# Substitutions in a minibinder against glycerol-3-phosphate cytidylyltransferase

Our target was bacterial glycerol-3-phosphate cytidylyltransferase.

Target sequence: MLANETDKHWKIGYVSGSFDLFHIGHLRLLQRAKSRCDFLIAGVLTDELIFKHKGKVPVIPLNERMEIIESIKYVDKVDITTPDIIPKIEAWKKLKFDVMFTGDDHVGELYEEKILNGVGVDLIFFPYTKERSTTGIRKELAK

Starting binder: MKFEDLTPEEKAEAEKKGLTDPEDILIFMILEDNLENAPPEEREWREKVYNKFMDKVYEIYLEKEKAAQ

Modelled complex:
Amino acid sequence: MLANETDKHWKIGYVSGSFDLFHIGHLRLLQRAKSRCDFLIAGVLTDELIFKHKGKVPVIPLNERMEIIESIKYVDKVDITTPDIIPKIEAWKKLKFDVMFTGDDHVGELYEEKILNGVGVDLIFFPYTKERSTTGIRKELAK
Amino acid sequence: MKFEDLTPEEKAEAEKKGLTDPEDILIFMILEDNLENAPPEEREWREKVYNKFMDKVYEIYLEKEKAAQ
Repeated sequence: MLANETDKHWKIGYVSGSFDLFHIGHLRLLQRAKSRCDFLIAGVLTDELIFKHKGKVPVIPLNERMEIIESIKYVDKVDITTPDIIPKIEAWKKLKFDVMFTGDDHVGELYEEKILNGVGVDLIFFPYTKERSTTGIRKELAK
Repeated sequence: MKFEDLTPEEKAEAEKKGLTDPEDILIFMILEDNLENAPPEEREWREKVYNKFMDKVYEIYLEKEKAAQ
């Protein structure tokens, strides 16, 4: 594809994340993602999967994180991302999204993204917002 | 890659392994190629992903056989 990435628009978009301690960085990611697709699906990671990836239990439990994300006007559907070796492939087979958006630099899931890119799913990285992060919020609270 | 880009030989190989869904066949072909070309440090993980995918396909096959009874 040689098209200008900044002008491309997809039918179904997918963005996954912990969405713990929801902040403006999460909101801007969802807004940018929705501006690029007709229908945006947010994959919310289970507590167990977050622990396996980050070594930390989320502050906000899954059901509450899902309810928050479901209320965001840019999100058309919420899906649960469960612990598995191939969670993104399984999500794609179920949800048929055309593009994955990410604000996270997460090395451990890169291989599945390559596989999905091979079947025609585009991969778009949005730069992270430096002023707010879940890690930064946790640090402020621990002072 | 699209399903219609696969050669008849590639489709036949996937069908011999029990794959019938075009999306499963595409993923299988990519996984197999990636495993064949894996750098040594990535081979174990790529095998794990391949095996998990094939286990899921087999679970679906077994469910269909049970429902057909």

All the structures and binding effects we will discuss were computed, not measured.

## Round 1: E4S

We begin with E4S, which was predicted to impair binding severely. In the starting binder, our first template, E4 sat in a loop and made no lasting contact with the target. Yet with serine there, the binder could not be placed reliably. The contacts did not explain this.

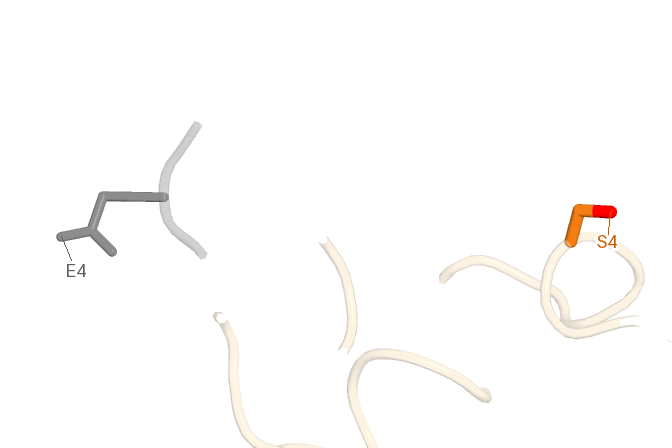
E4S overlaid on the template's pose, with the old side chain gray and the new one orange; target residues, otherwise blue, are too distant to appear. Throughout, dashed lines are the polar contacts of just the one model drawn; only those that persist from model to model count as bonds in the text.

## Round 2: F53L

With F53L, in the binder's third helix, predicted binding was much weaker. F53 had only grazed the target's I86, but the leucine variant had no convincing bound position. Perhaps the aromatic ring mattered for supporting the binder's own helices.

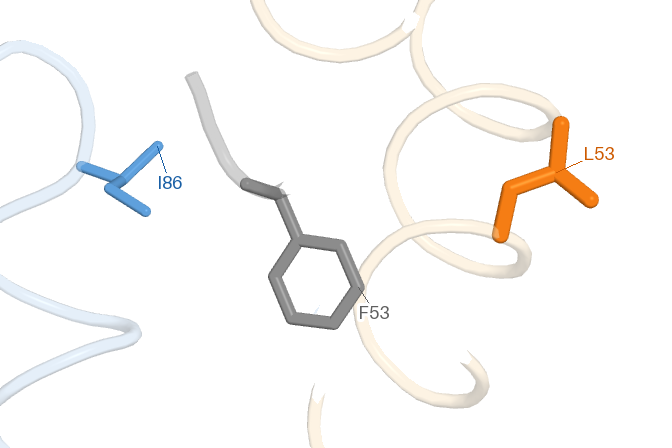
F53L overlaid on the template's pose, near target I86.

## Round 3: W45V

The W45V variant was expected to be a far weaker binder. In helix 3, W45 had rested against the target's I85 and Y111; with valine, no dependable complex emerged. A small, branched side chain probably could not cover the surface that tryptophan did.

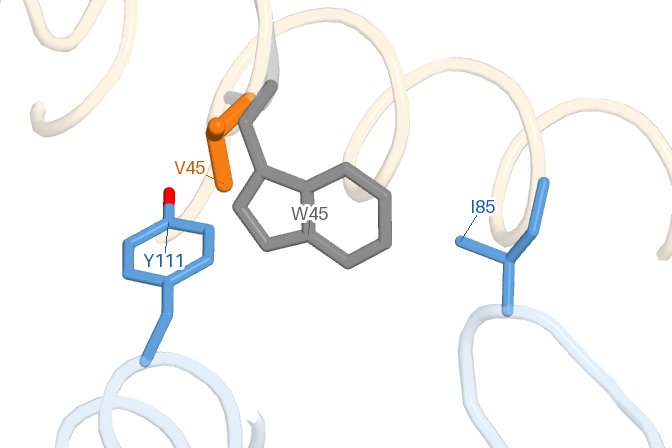
W45V overlaid on the template's pose, with target I85 and Y111.

## Round 4: L31V/V49M

Next came L31V/V49M, a pair predicted to impair binding greatly. L31, in binder helix 2, had touched the target's Y111 and I115, while V49, in helix 3, had touched its I86 and Y111. The variant's placement was uncertain. Packing around that shared tyrosine may have suffered, but we cannot assign the loss to either substitution.

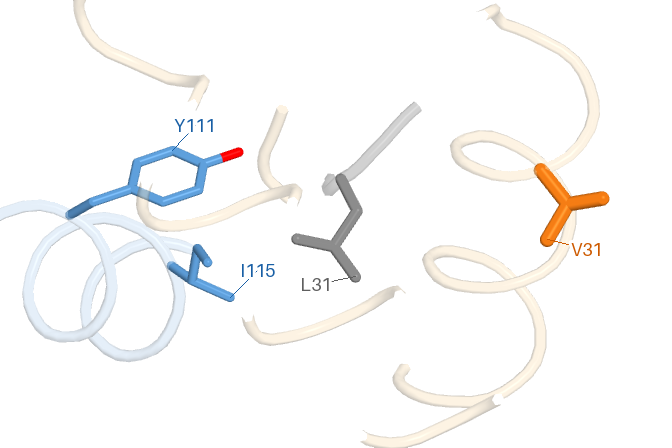
L31V overlaid on the template's pose, with target Y111 and I115.

## Round 5: N34W

Predicted binding was far weaker with N34W. This helix 2 asparagine had lain against the target's Y111, and the tryptophan variant gave no trustworthy pose. A neighboring tyrosine can be a good partner for an aromatic ring, but there may have been too little room here.

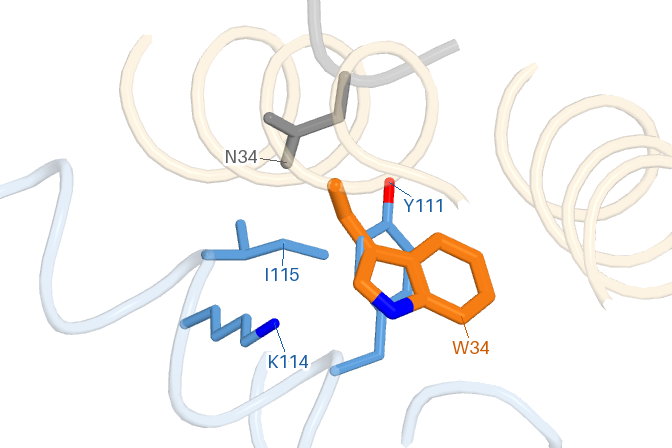
N34W overlaid on the template's pose, with target Y111, K114 and I115.

## Round 6: V49L

V49L was expected to make a much weaker binder. Valine had nestled against the target's I86 and Y111, whereas leucine left the binding arrangement unresolved. Both are hydrophobic, so that property alone was apparently not enough. The starting design remained the template.

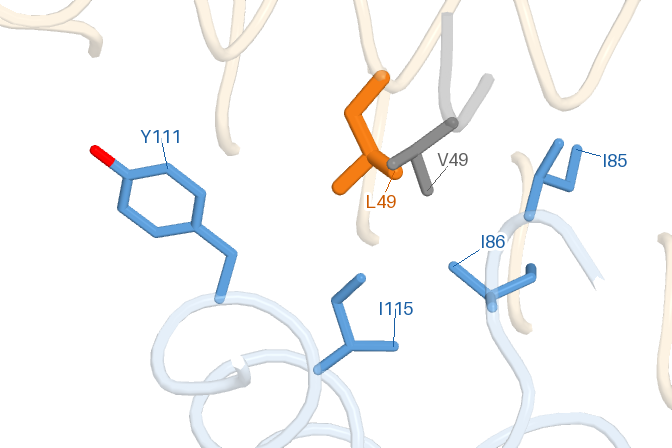
V49L among target I85, I86, Y111 and I115.

## Round 7: E23D

E23D, in helix 2, was predicted to improve binding greatly. The glutamate had leaned on the target's W92 and K96 and formed a salt bridge with that lysine. Aspartate kept the bridge and the W92 contact, but no longer packed against K96. Nearby, binder L26 gained a contact with target V119.

Why would removing one methylene group matter? Plausibly, the shorter acid preserved the charge pair while letting the helix settle against the hydrophobic surface. This variant became the template.

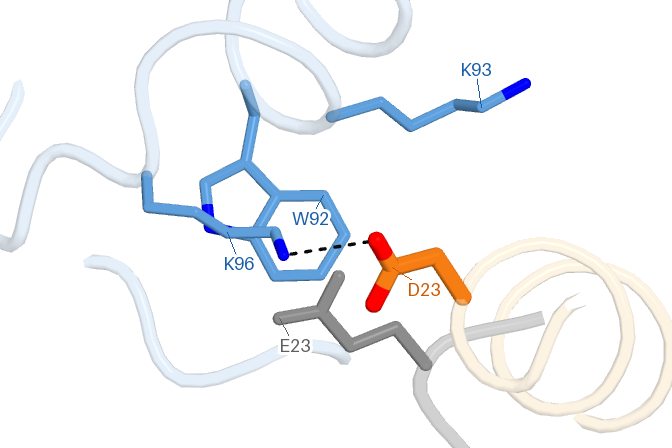
E23D beside target W92, K93 and K96.

## Round 8: W45F

On the new template, W45F made predicted binding much weaker. Tryptophan had spanned the target's I85 and Y111, and with phenylalanine the binder found no reliable seat. Taken with valine, this suggested that the position needed the size or shape of the indole ring.

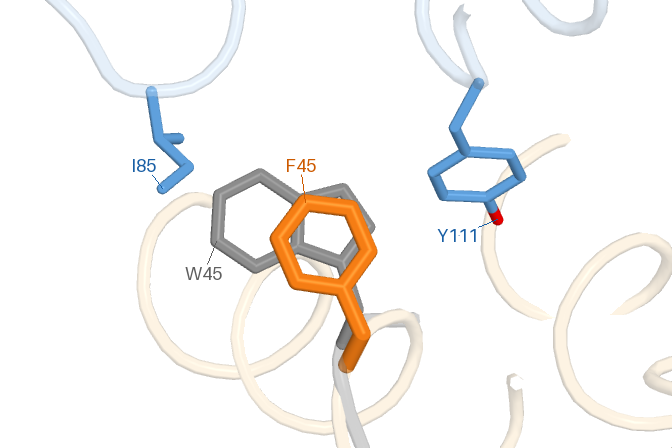
W45F overlaid on the template's pose, with target I85 and Y111.

## Round 9: D24L/W45Y

The D24L/W45Y variant was expected to be a far weaker binder. Leucine removed the helix 2 charge that had paired with target K93, and tyrosine replaced the larger ring lying on target I85 and Y111. No credible complex remained to inspect, and either change could have been responsible.

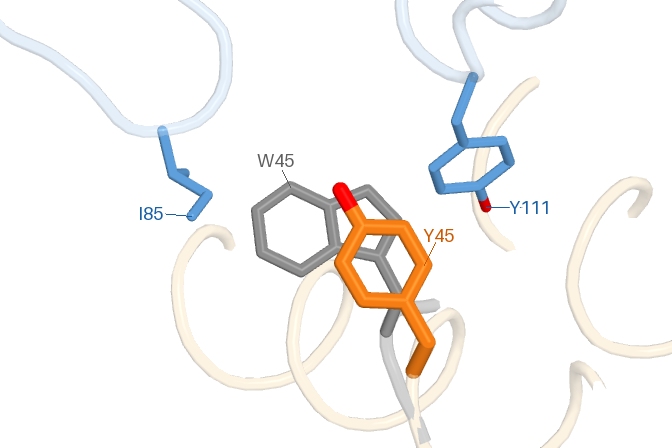
W45Y overlaid on the template's pose, with target I85 and Y111.

## Round 10: N34D

N34D was predicted to impair binding. In this template, asparagine touched the target's Y111 and K114. Aspartate stayed against Y111, added a hydrogen bond to it and formed a salt bridge with K114, while binder F53 picked up target I89.

Now consider the costs. Binder R46 ended up near the similarly charged target K114, binder L26 lost target V119, and binder I27 lost target I89. Repulsion and lost packing may have outweighed the new bonds, which is why we judge a substitution across the whole interface.

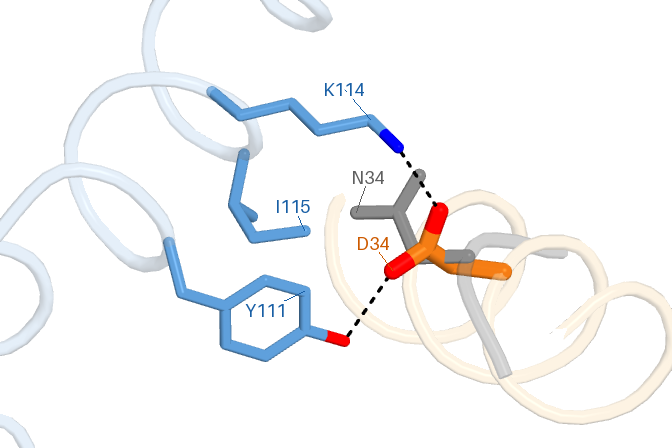
N34D beside target Y111, K114 and I115.

## Round 11: I27R

With I27R, in helix 2, predicted binding was far weaker. Isoleucine had packed against the target's I89 and K93; the arginine variant could not be positioned with confidence. A long, positive side chain was probably ill suited to a hydrophobic patch bordered by lysine.

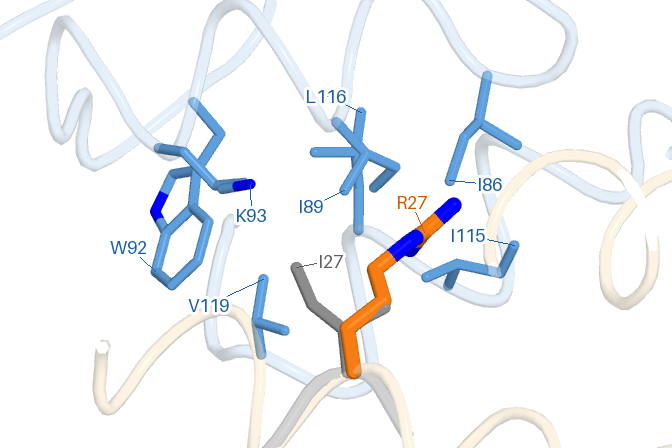
I27R overlaid on the template's pose, with target residues including I89, W92, K93 and V119.

## Round 12: I27T/W45E

Together, I27T/W45E were predicted to impair binding heavily. Both put polar groups where the binder had offered nonpolar surface: position 27 to target I89 and K93, and position 45 to target I85 and Y111. No clear bound arrangement resulted. Lost hydrophobic packing was a likely cause, though the two effects were not separated.

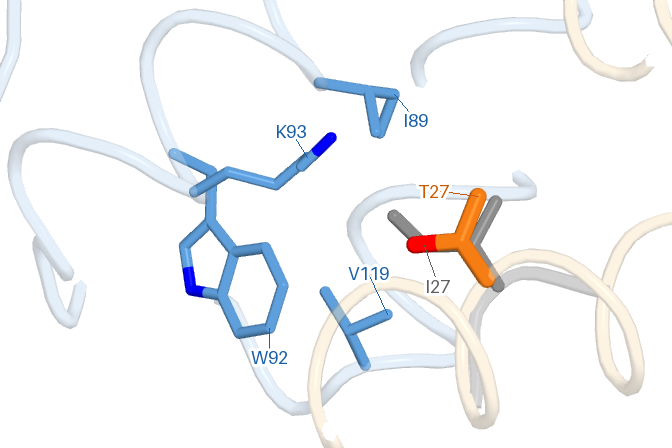
I27T overlaid on the template's pose, with target I89, W92, K93 and V119.

## Round 13: D23K

The charge reversal D23K was expected to give a much weaker binder. Aspartate had touched target W92 and paired with target K96, while lysine left the pose in doubt. Attraction had presumably become repulsion. Of the three residues seen at this position, the predictions preferred the short acid.

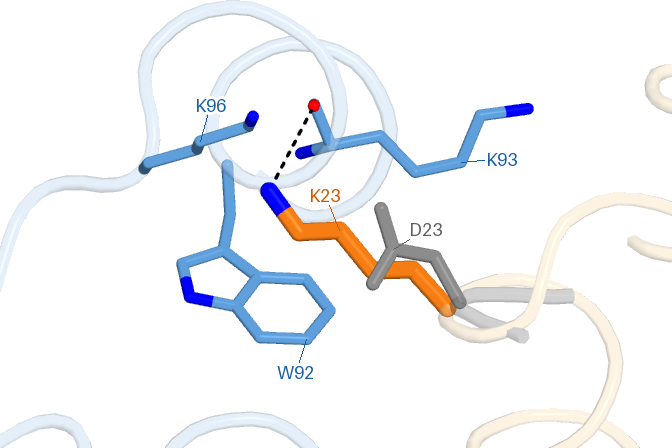
D23K beside target W92, K93 and K96.

## Round 14: L31V/K56N

For L31V/K56N, predicted binding was much weaker. Binder L31 had contacted target Y111 and I115, and K56, in helix 3, had formed salt bridges with target D84 and E90. The variant, with a shorter hydrophobic side chain and one charge fewer, had no dependable pose. L31V had now appeared in two unfavorable pairs, but neither revealed its own effect.

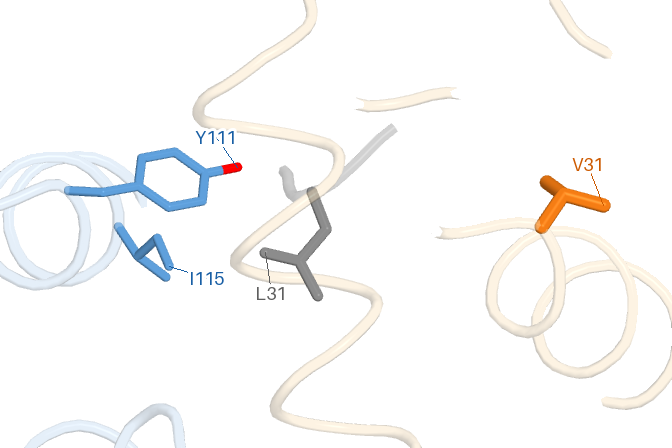
L31V overlaid on the template's pose, with target Y111 and I115.

## Round 15: R46K

R46K, in helix 3, was predicted to impair binding sharply. Lysine kept the charge and, like arginine, rested on target Y111. Binder N34 even gained a hydrogen bond to that tyrosine, but binder W45 lost touch with target I85. That loss may have contributed, although the contacts hardly accounted for so large an effect.

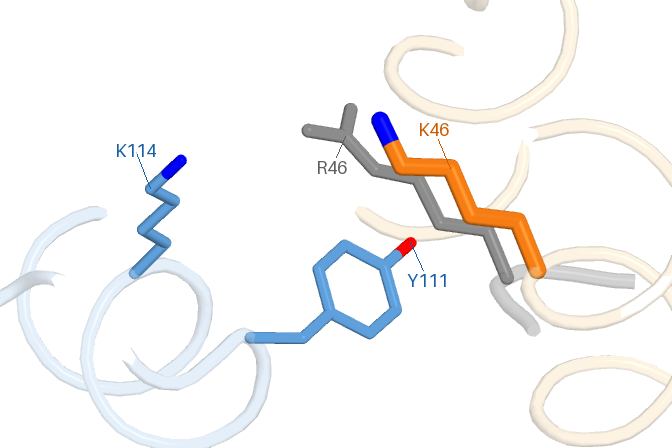
R46K beside target Y111 and K114.

## Round 16: V49Y/K56H

With V49Y/K56H, predicted binding was essentially unchanged. Valine had touched the target's I85 and Y111; tyrosine reached its I89, Y111, E112 and I115. At binder position 56, histidine exchanged the salt bridges with target D84 and E90 for packing against both and a hydrogen bond to E90. Binder W45 again lost target I85.

Gains and losses may have cancelled. The template still carried E23D alone.

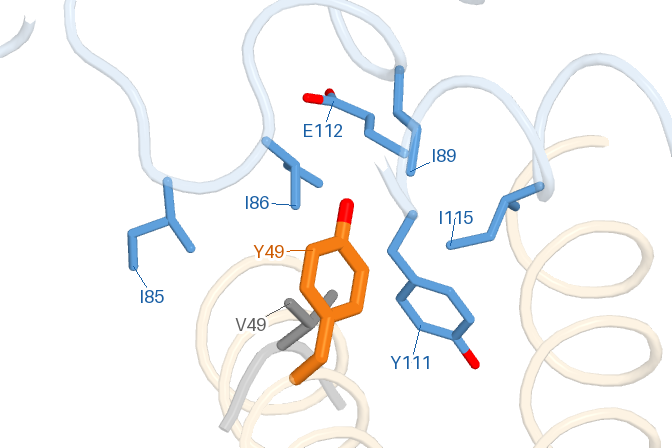
V49Y among target I85, I86, I89, Y111, E112 and I115.

## Round 17: V49F

The V49F variant was expected to be a far weaker binder. Valine's contacts with target I85 and Y111 gave way to an uncertain placement. We cannot simply blame bulk, because tyrosine had just been accommodated. Its hydroxyl group, or the accompanying K56H, might have made the difference.

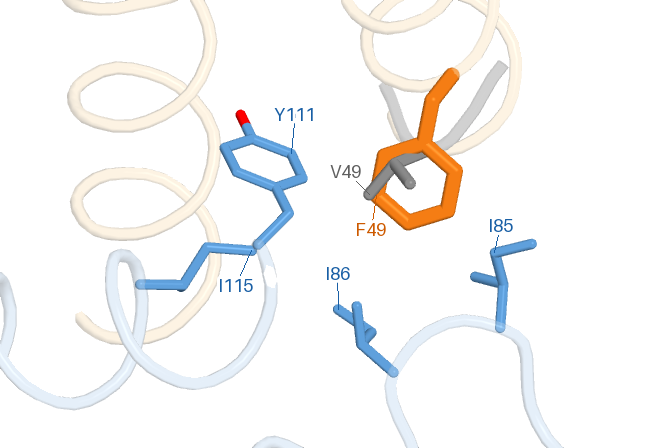
V49F overlaid on the template's pose, with target I85, I86, Y111 and I115.

## Round 18: M1A/V49A

M1A/V49A was predicted to impair binding severely. M1, in the binder's opening loop, had made a backbone-to-backbone hydrogen bond with target G118, and V49 had met target I85 and Y111. The variant yielded no reliable complex. Alanine can make the same backbone bond, so reduced packing at position 49 was a tempting explanation, but neither substitution was tested alone.

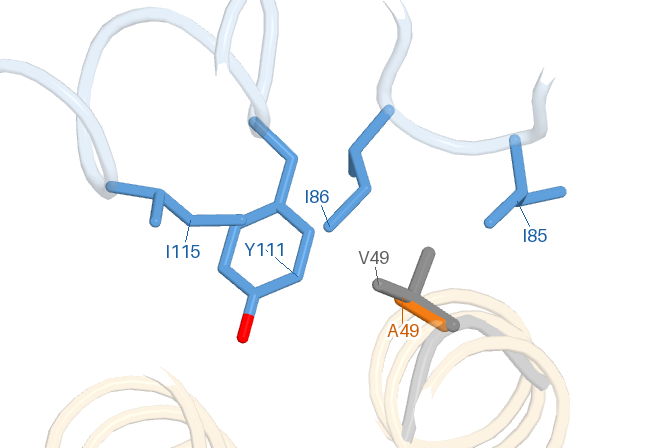
V49A overlaid on the template's pose, with target I85, I86, Y111 and I115.

## Round 19: I27L/I30V

With I27L/I30V, both in helix 2, predicted binding was stronger. L27 kept isoleucine's contacts with target I89 and K93 and added W92 and V119. The smaller V30 still touched target I115, G118 and V119. Elsewhere, binder N34 gained target I115 and binder K56 gained target I86, while binder L31 lost target Y111 and K56 lost its salt bridge to target E90.

Redistributing hydrophobic bulk may have seated the helix more snugly. The credit belonged to the pair, and both were kept.

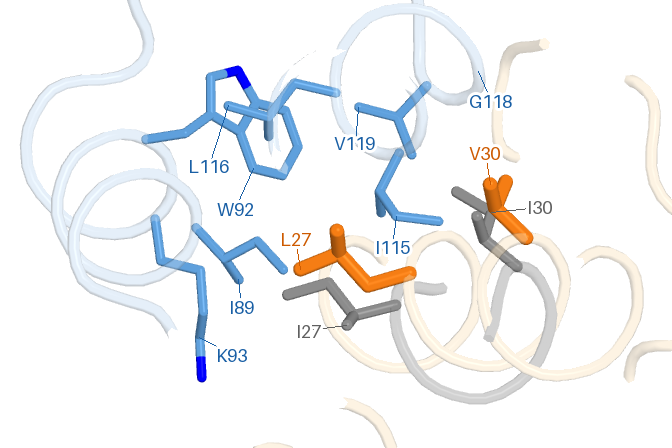
I27L/I30V with target residues including I89, W92, K93, I115 and V119.

## What the predictions favored

The best design was E23D/I27L/I30V. Its interface was modelled with confidence, and it was expected to be a much stronger binder than the starting design.

Final binder: MKFEDLTPEEKAEAEKKGLTDPDDILLFMVLEDNLENAPPEEREWREKVYNKFMDKVYEIYLEKEKAAQ

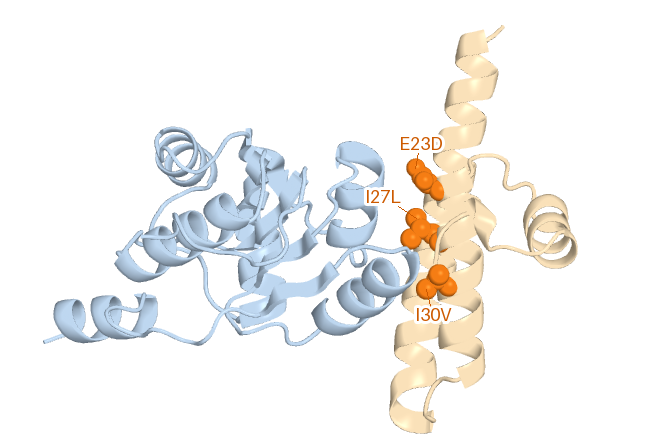
The final complex, with the target pale blue, the binder pale orange and the side chains changed from the start as orange spheres.

So what did this target want? Along binder helix 2, the predictions favored aliphatic side chains: L27 with V30, flanked by L26 and L31, together covering the target's I89, W92, I115 and V119. Beside them, they favored a short acid at binder position 23 for target K96, with binder D24 retained opposite target K93. Neutral asparagine was preferred at binder position 34, and the backbone of binder M1 bonded to target G118.

Along helix 3, they favored tryptophan at 45, arginine at 46 and valine at 49, all gathered around target Y111. Tyrosine at 49 was tolerated when paired with K56H. Binder K52 and K56 extended the packing over target I85 and I86, and K56 supplied a positive partner for target D84.

The predictions argued against positive charge at binder positions 23 and 27, tryptophan or aspartate at 34, and smaller residues at 45. They also warned against assuming that a change was harmless because it looked conservative, like R46K or V49L, or because it involved little contact with the target, like E4S or F53L.